Mutating a minibinder against a Clostridium lysophospholipid acyltransferase family protein

The binder covers the exposed edge of a β-strand, along with neighbouring helices and loops, on a lysophospholipid acyltransferase family protein from Clostridium. All structures and binding effects described here are computed, not measured.

Target sequence: MDRMYKKIKYIMLMIMYGIYMVRWYIEALFIPIIKKRGDEALEEFKYNSILKWARFTFKIIEADLRYEGIENIPDEACLFVGNHQSMLDIPALLLGANRVVGFVAKKELLSVPIIGKWIKICNSVALDREDPRDAVRVVKEAVEILKSGKSMAIYPEGTRAKDGNIQEFKAGSLKLAIRAKVPIVPVTIDGSYKAFELNSKFEKATIKVKYGKPIYTDNLTKEEQKELSKFIHDQIKDNLDKMRSE

Starting binder, 71 residues: MILFRMRLRDADGRPLEVYVELPDYGHLGRALRAAAREARRLGPDNPDRQVRLRVRQNPDDPSELIVEQID

The predicted pose of the binder on its target:
């Protein structure tokens, strides 16, 4: 009896979420109209709509969100660099940061209904992993987004860590912050893989997110630039180990 | 629930740890600003250098936030 009740509740919540996602898609159809009112109106619309989606997502799955270090996030555009456990990491990161944050997405995600539309709106850049030269284009576009005053996030592992363990960072992924001359904010996340990826369905979970102290890229020596990826990786690993021991 | 742990400075400029509970998944920007303002005010009178707050929507006036000190 309890198992049947839980199935019915889950189905009803997924229906409610699906209805919300359709409404959210309809909101995106108004963007051409909003854009006529100017860039500030457009950015305010994106901010309200995307963050409301993030809040609703975590409310529906009853996630227990725990944020640390929000005061470390600079007011200007920055590059968030984090480990990656879940598709939910993106809404968790931007919600705690209280801003729209774009990311580097697989090109294939642009074709996913509803989500693909919002990825385009969210100042994201699509990467064709089948074309080795596409990474150069992606870095160039991401630098321009950051220079325009919009924050982005990258996940240098390249794929989600479905067991929660941090993986090695791919080489060269941090060069875009150096080229854009924006601060890097290390982000550590744990527990999000339990909310979906572990069992391939949404489940109640505790998700912890820590924003580290910003690393300013203006005056890094060439040696410091080479060590930057390892420095950030080790910081995230140490924070992740602490989160998991609690 | 959403829980924030922040390190701020109080009205006297001294370091303060602030914990904010947001049980209704409300608007984080509004909640954060309201909590920071109250924590700055409460900090000088707090010898533990920690302030714990709960922010929720006023049920009688949804446009208003209620900020209360807890434990």
């Amino acid at each position: 009896m309890d198992r049947m009740y839980k199935k019915i509740k889950y189905i009803m919540l997924m229906i409610m979420y699906g209805i919300y996602m359709v409404r959210w898609y309809i909101e995106a159809l108004f963007i051409p109209i909003i854009k006529k009112r100017g860039d500030e109106a457009l950015e305010e619309f994106k901010y309200n709509s995307i963050l409301k989606w993030a809040r609703f997502t975590f409310k529906i799955i009853e996630a227990d969100l725990r944020y640390e270090g929000i005061e470390n996030i600079p007011d200007e555009a920055c590059l968030f660099v984090g480990n990656h456990q879940s598709m939910l990491d993106i809404p968790a990161l931007l919600l705690g940061a209280n801003r729209v944050v774009g990311f580097v997405a697989k090109k294939e995600l642009l074709s996913v209904p509803i989500i693909g539309k919002w990825i385009k709106i969210c100042n994201s850049v699509a990467l064709d992993r089948e074309d080795p030269r596409d990474a150069v284009r992606v870095v160039k576009e991401a630098v321009e987004i950051l220079k325009s005053g919009k924050s982005m996030a990258i996940y240098p592992e390249g794929t989600r860590a479905k067991d929660g363990n941090i993986q090695e960072f791919k080489a060269g992924s941090l060069k875009l912050a150096i080229r854009a001359k924006v601060p890097i904010v290390p982000v550590t996340i744990d527990g999000s893989y339990k909310a979906f990826e572990l069992n391939s369905k949404f489940e109640k979970a505790t998700i912890k997110v820590k924003y580290g102290k910003p690393i300013y890229t203006d005056n890094l020596t060439k040696e410091e630039q080479k060590e930057l990826s390892k420095f950030i990786h080790d910081q995230i690993k140490d924070n992740l180990d602490k989160m998991r021991s609690e | 629930m959403i829980l924030f742990r922040m390190r701020l400075r109080d009205a006297d400029g001294r370091p303060l740890e602030v914990y904010v509970e947001l049980p209704d998944y409300g608007h984080l920007g509004r909640a954060l600003r309201a909590a920071a303002r109250e924590a700055r005010r409460l900090g000088p009178d707090n010898p533990d250098r920690q302030v714990r707050l709960r922010v929720r929507q006023n049920p009688d006036d949804p446009s208003e936030l209620i900020v209360e000190q807890i434990d």

The binder's first strand forms backbone hydrogen bonds with target Leu65, Tyr67 and Gly69. A binder loop carrying Tyr25 and His27 meets target Tyr47, Phe58 and Lys59, while Leu28 and Leu32 of the binder's first helix rest on target Leu95 and Ile70. Below, mutated residues belong to the binder and their contact partners to the target. Each mutant is made from the working design, the best so far, which is initially the starting binder.

1. Arginine 5 to glutamine in the strand comes with leucine 28 to isoleucine and glycine 29 to serine in the helix. Arg5 forms a salt bridge with target Glu68, Leu28 touches Leu95, and Gly29 grazes Asn98. Carrying these mutations, the modelled complex appears about as stable as the working design, which is retained. Gln5 keeps the backbone bonds and Glu68 contact without the salt bridge. Binder Ile28 and Tyr25 gain contact with target Arg55, while binder His27 leaves Tyr47, so gains may offset losses.

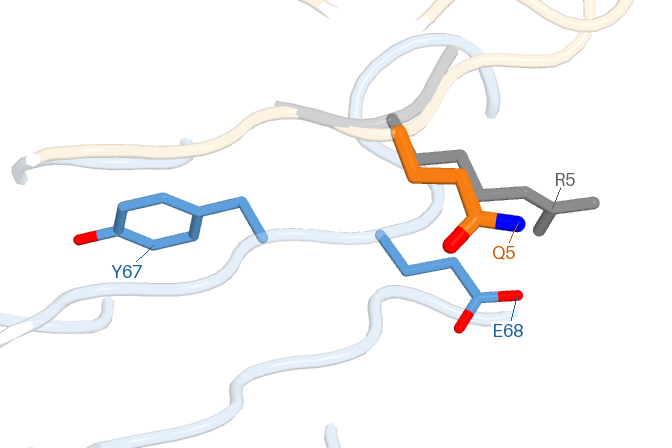
Arginine 5 to glutamine beside target Tyr67 and Glu68, with the old side chain gray, the new one orange and target residues blue. The close-ups each come from a single predicted structure, whose polar contacts are dashed; a bond that most other predictions lack is treated as absent in the text.

2. This mutant combines methionine 1 to glutamate, histidine 27 to leucine and leucine 28 to serine. Met1 pairs with the backbone of target Leu65, His27 lies against Tyr47, and Leu28 against Leu95. With these changes, the binder is predicted to bind much more loosely than the working design. Glu1 keeps its backbone bond, but Leu27 has no lasting partner and Ser28 only brushes Asn98. Lost packing may be responsible, though no mutation is isolated.

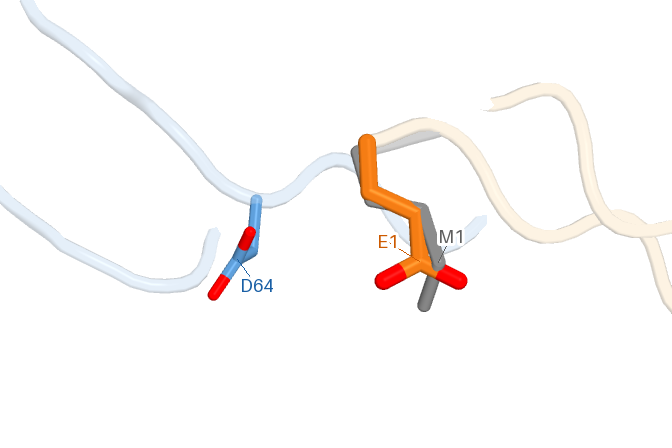
Methionine 1 to glutamate beside target Asp64.

3. Histidine 27 to phenylalanine alone changes the loop residue resting on target Tyr47. One would expect this mutant to bind far more weakly than the working design. It has no reliable modelled position on the target. An aromatic ring is apparently not enough here, and histidine's smaller size or polar nitrogens may matter.

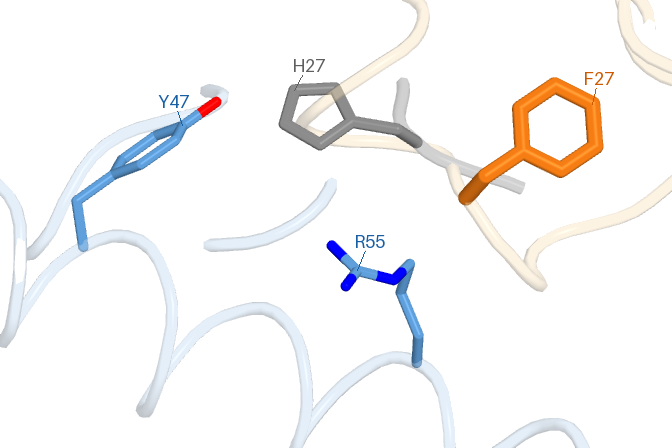
Histidine 27 to phenylalanine near target Tyr47 and Arg55.

4. Methionine 6 to histidine alters a strand residue that only skims target Glu71. Carrying it, the modelled complex appears much less stable than the working design. The binder's placement becomes uncertain, and so faint an original contact does not explain the loss.

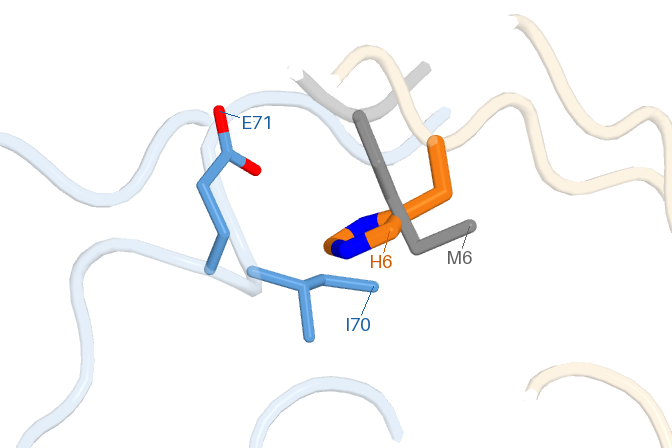
Methionine 6 to histidine, overlaid on the earlier pose near target Ile70 and Glu71.

5. Tyrosine 25 to threonine replaces a loop residue that lies against target Phe58 and Lys59 and hydrogen-bonds to the Ala63 backbone. The prediction is looser binding than for the working design. Thr25 hardly reaches Arg55, and binder His27 loses Tyr47. Threonine has a hydroxyl but is probably too short to do the work of tyrosine.

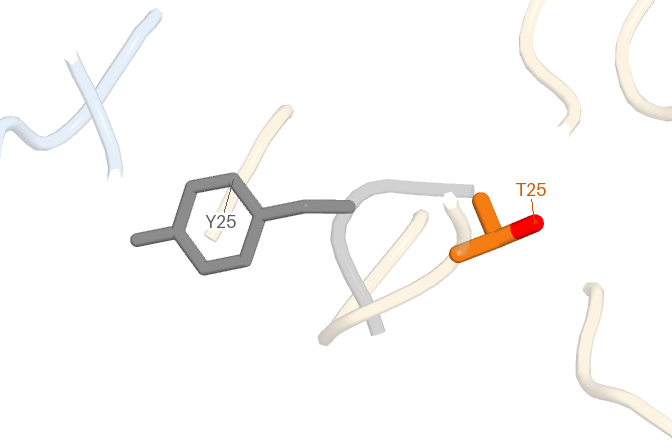
Tyrosine 25 to threonine, with the old binder overlaid on the new pose.

6. Leucine 3 to tyrosine joins methionine 6 to asparagine and histidine 27 to phenylalanine. Leu3 makes backbone bonds with target Leu65 and Tyr67, Met6 grazes Glu71, and His27 touches Tyr47. One would expect much weaker binding than with the working design. No dependable bound arrangement emerges. Phe27 alone causes a large predicted loss, so little can be inferred about the other two mutations.

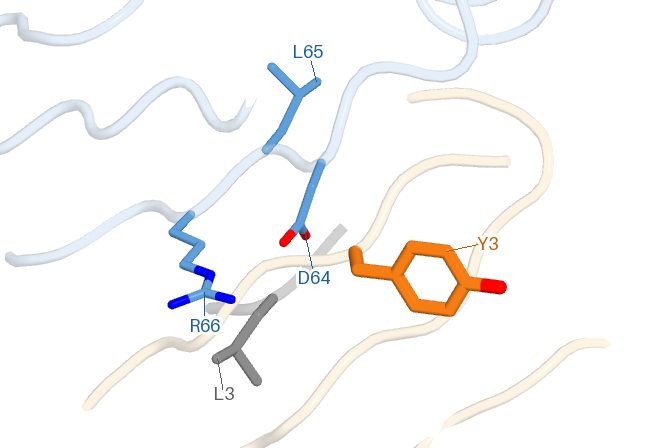
Leucine 3 to tyrosine, overlaid on the earlier pose near target Asp64, Leu65 and Arg66.

7. Arginine 5 to glutamine now comes alone. Arg5 pairs with the backbone of target Tyr67 and Gly69, and its charge meets Glu68. The computed complex appears far less stable than the working design, with no trustworthy placement. Losing the salt bridge may contribute, but mutant 1 tolerates the same mutation, so its cost seems to depend on the rest of the binder.

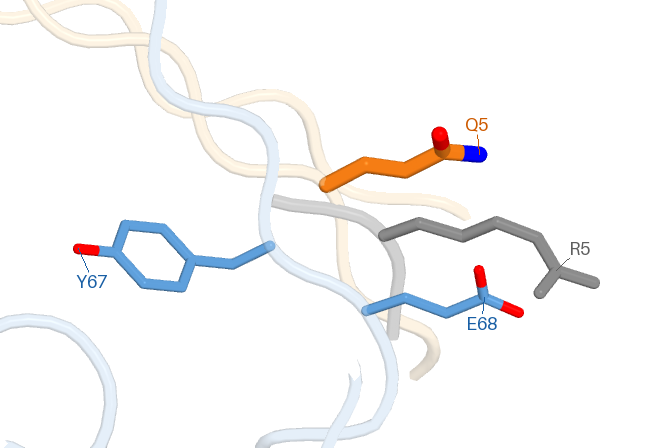
Arginine 5 to glutamine, overlaid on the earlier pose near target Tyr67 and Glu68.

8. The strand takes isoleucine 2 to tryptophan, arginine 5 to tyrosine and arginine 7 to histidine. Ile2 touches target Leu65 and Tyr67, Arg5 bridges to Glu68, and the Arg7 backbone bonds to Glu71. This binder is predicted to bind much more loosely than the working design. Trp2 trades Tyr67 for Leu95, Tyr5 touches Glu68 without a salt bridge, His7 hydrogen-bonds to Glu68, and binder Met6 settles against Glu71. Binder Tyr25, however, loses Phe58, Lys59 and Ala63, suggesting that the altered strand displaces the loop.

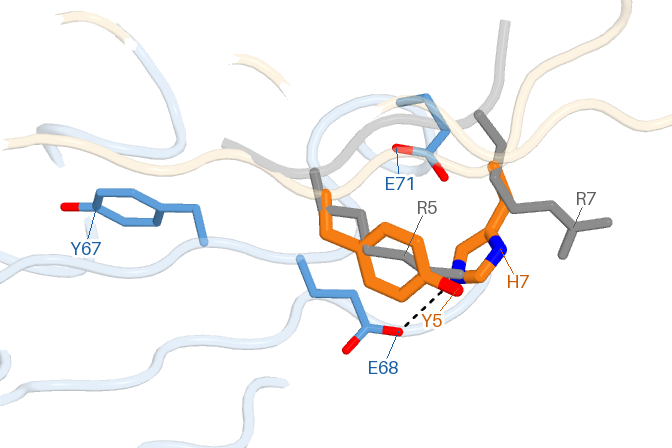
Arginine 5 to tyrosine and arginine 7 to histidine near target Tyr67, Glu68 and Glu71.

9. Leucine 3 to proline changes a residue whose backbone pairs with target Leu65 and Tyr67. One would expect this mutant to bind far more weakly than the working design. The binder sits differently, with Pro3 just brushing Phe231. Proline lacks an amide hydrogen and restricts the backbone, which probably breaks the strand pairing.

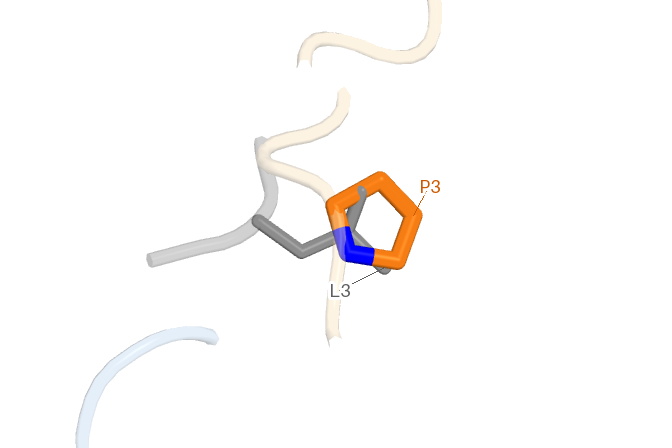
Leucine 3 to proline, with the old binder overlaid on the new pose.

10. Leucine 3 to histidine changes the same residue, whose contacts with target Leu65 and Tyr67 run through the backbone. Carrying it, the modelled complex appears more stable, and the mutant becomes the working design. His3 keeps the pairing, hydrogen-bonds to Asp64 and lies against Arg66, while binder Met1 adds a backbone bond with Ala63. A polar ring likely suits these charged target side chains better than leucine does.

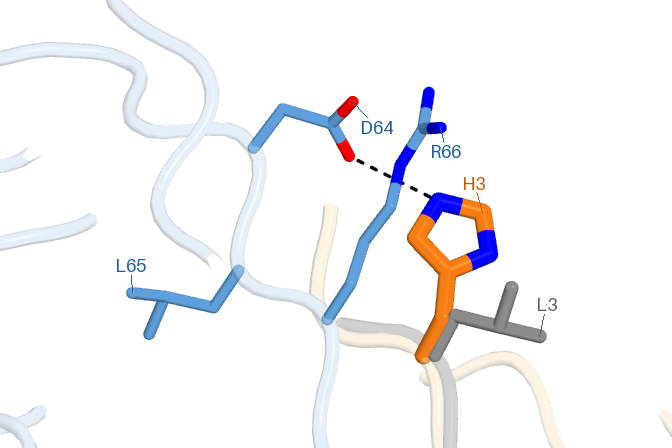
Leucine 3 to histidine beside target Asp64, Leu65 and Arg66.

11. Arginine 5 to leucine accompanies methionine 6 to valine and leucine 28 to serine. In the current working design, Arg5 bridges to target Glu68, Met6 touches Ile70, and Leu28 meets Arg55 and Leu95. The prediction is tighter binding, and all three mutations are carried forward. Leu5 keeps the Tyr67 backbone bond and rests on Glu68, Val6 retains Ile70, and Ser28 only skims Leu95 and Asn98. Binder Arg7 takes over the Glu68 salt bridge, and binder His27 gains a hydrogen bond to Tyr47. These rearrangements may explain the gain, which cannot be assigned to one mutation.

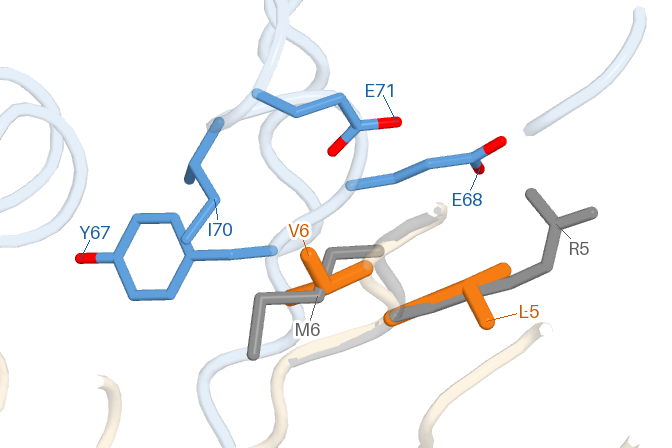
Arginine 5 to leucine and methionine 6 to valine near target Tyr67, Glu68, Ile70 and Glu71.

12. Leucine 5 to proline replaces a residue that pairs with target Tyr67 and leans on Glu68. One would expect much weaker binding than with the working design. The binder cannot be placed reliably. As at position 3, proline probably disrupts the backbone pairing.

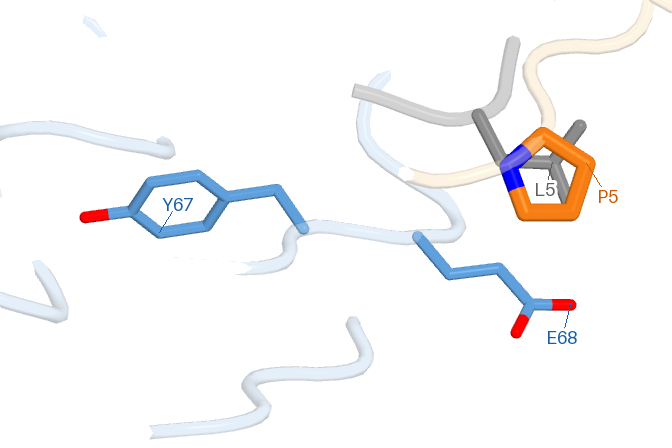
Leucine 5 to proline, overlaid on the earlier pose near target Tyr67 and Glu68.

13. Phenylalanine 4 to glutamine changes the strand residue lying against target Tyr67 and Ile70. Carrying it, the computed complex appears far less stable than the working design. No convincing bound structure results. This patch likely needs a hydrophobic partner, and burying a polar amide there would be costly.

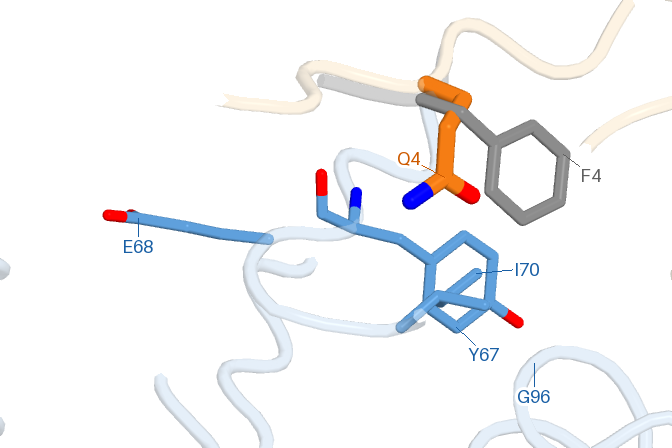
Phenylalanine 4 to glutamine near target Tyr67, Glu68, Ile70 and Gly96.

14. Methionine 1 to phenylalanine alters the strand's tip, which pairs with target Ala63 and Leu65. This binder is predicted to bind much more loosely than the working design. Phe1 keeps only the Leu65 bond, and binder His27 loses both its packing and its hydrogen bond with Tyr47. The rigid ring may shift the binder enough to disturb the loop.

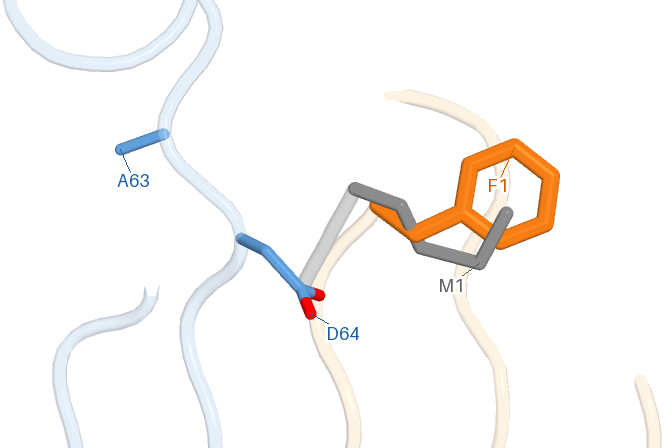
Methionine 1 to phenylalanine beside target Ala63 and Asp64.

15. Glycine 29 to isoleucine adds a branched side chain where the helix grazes target Asn98. One would expect weaker binding than with the working design. Ile29 still only grazes Asn98, and binder His27 no longer rests against Tyr47. The added bulk may nudge the adjacent loop while gaining nothing itself.

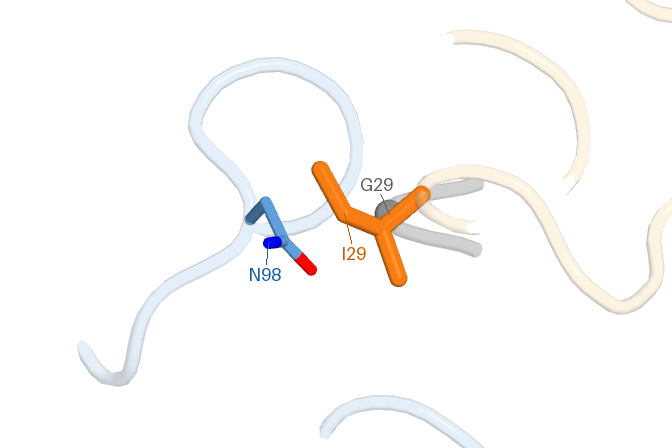
Glycine 29 to isoleucine beside target Asn98.

16. Aspartate 24 to valine changes a loop residue in faint contact with target Lys59. The modelled complex appears less stable than the working design. Val24 meets Arg55, and binder Val6 and His27 gain contacts with Glu71 and Leu95, respectively. However, binder Met1 and Tyr25 lose their bonds to Ala63, and Tyr25 leaves Phe58. The new contacts seem to be worth less than those they displace.

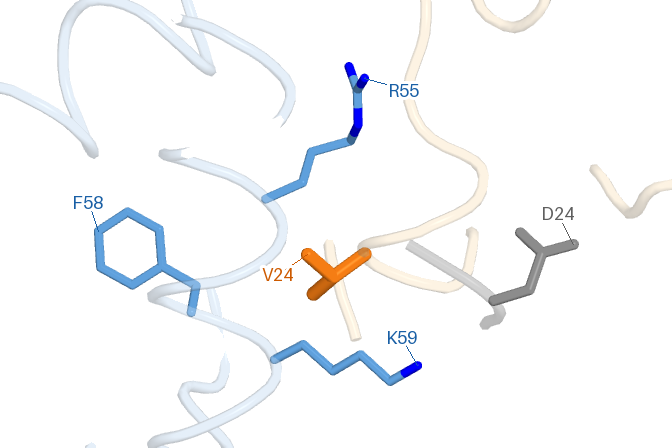
Aspartate 24 to valine near target Arg55, Phe58 and Lys59, with the old binder overlaid on the new pose.

17. Isoleucine 2 to arginine joins histidine 3 to leucine and histidine 27 to phenylalanine. Ile2 touches target Leu65 and Tyr67, His3 engages Asp64 and Arg66, and His27 bonds to Tyr47. The prediction is far looser binding than for the working design, with no reliable placement. Each mutation could contribute: Arg2 brings charge to a hydrophobic patch, Leu3 reverses an earlier gain, and Phe27 is unfavorable alone in the starting binder.

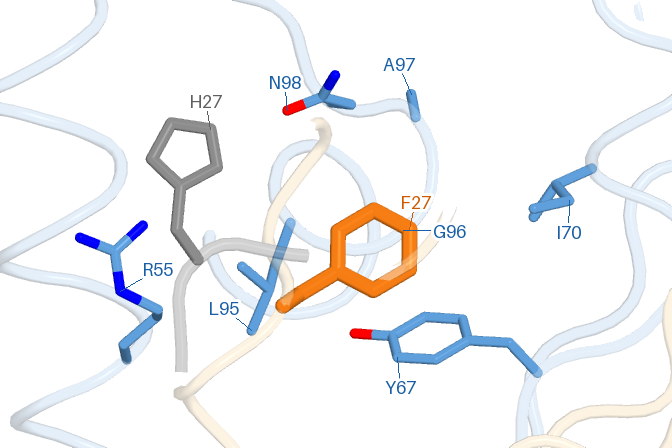
Histidine 27 to phenylalanine, overlaid on the earlier pose with target residues including Arg55, Tyr67, Leu95 and Asn98.

18. Phenylalanine 4 to isoleucine comes with tyrosine 25 to tryptophan and histidine 27 to glutamine. Phe4 touches target Tyr67 and Ile70, Tyr25 engages Phe58, Lys59 and Ala63, and His27 holds Tyr47. One would expect much weaker binding than with the working design. Ile4 keeps both partners, but Trp25 moves to Arg55, Tyr67, Leu95 and Gly96, and Gln27 makes no lasting contact. Binder Val6 gains Glu71, while binder Met1 loses Ala63 and Leu32 loses Ile70. Loop rearrangement is a plausible cause, though the mutations are not separated.

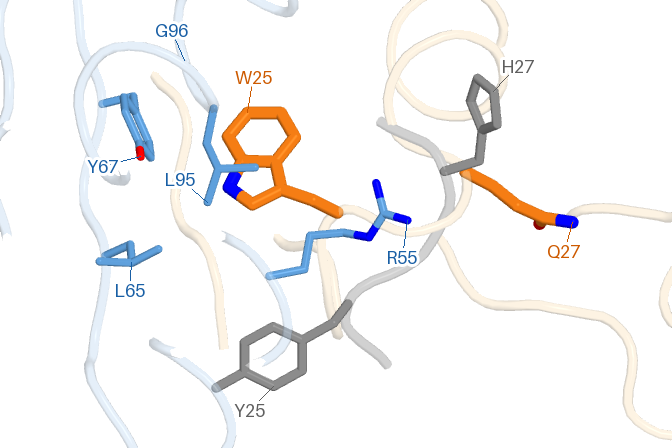
Tyrosine 25 to tryptophan and histidine 27 to glutamine, overlaid near target Arg55, Leu65, Tyr67, Leu95 and Gly96.

The best design overall is mutant 11, which carries leucine 3 to histidine, arginine 5 to leucine, methionine 6 to valine and leucine 28 to serine. It is predicted to bind more tightly than the starting binder, and its interface is modelled with confidence.

Final sequence: MIHFLVRLRDADGRPLEVYVELPDYGHSGRALRAAAREARRLGPDNPDRQVRLRVRQNPDDPSELIVEQID

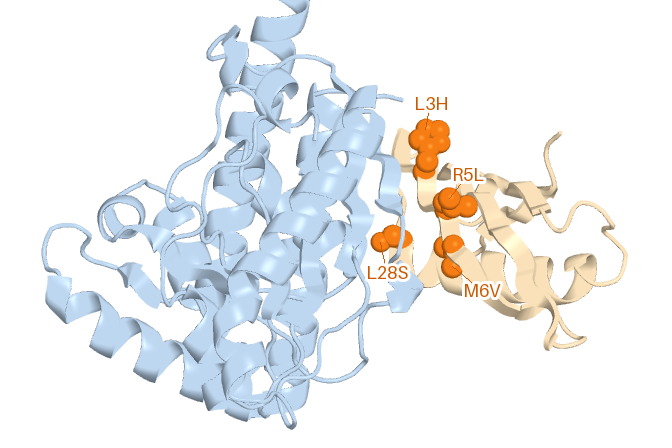
The whole final complex, with the target pale blue, the binder pale orange and side chains that differ from the start as orange spheres.

The predictions favor a binder strand whose positions 1, 3 and 5 pair with the backbone of target Ala63, Leu65 and Tyr67. Hydrophobic binder residues Ile2, Phe4, Val6 and Leu32 cover target Leu65, Tyr67 and Ile70. The target's charged side chains suit polar partners: histidine at binder position 3 for Asp64 and Arg66, and an arginine for Glu68, supplied in the best design from position 7. In the binder loop, the predictions favor Tyr25 against target Phe58, Lys59 and Ala63, and His27 against target Tyr47. Position 28 can be small and polar, at least alongside Leu5 and Val6.

They disfavor proline in the paired strand, glutamine at binder position 4, threonine at 25, phenylalanine at 1 or 27, histidine at 6, and branched hydrophobic residues at 24 or 29. Added contacts do not appear to pay when they pull Tyr25 away from its partners.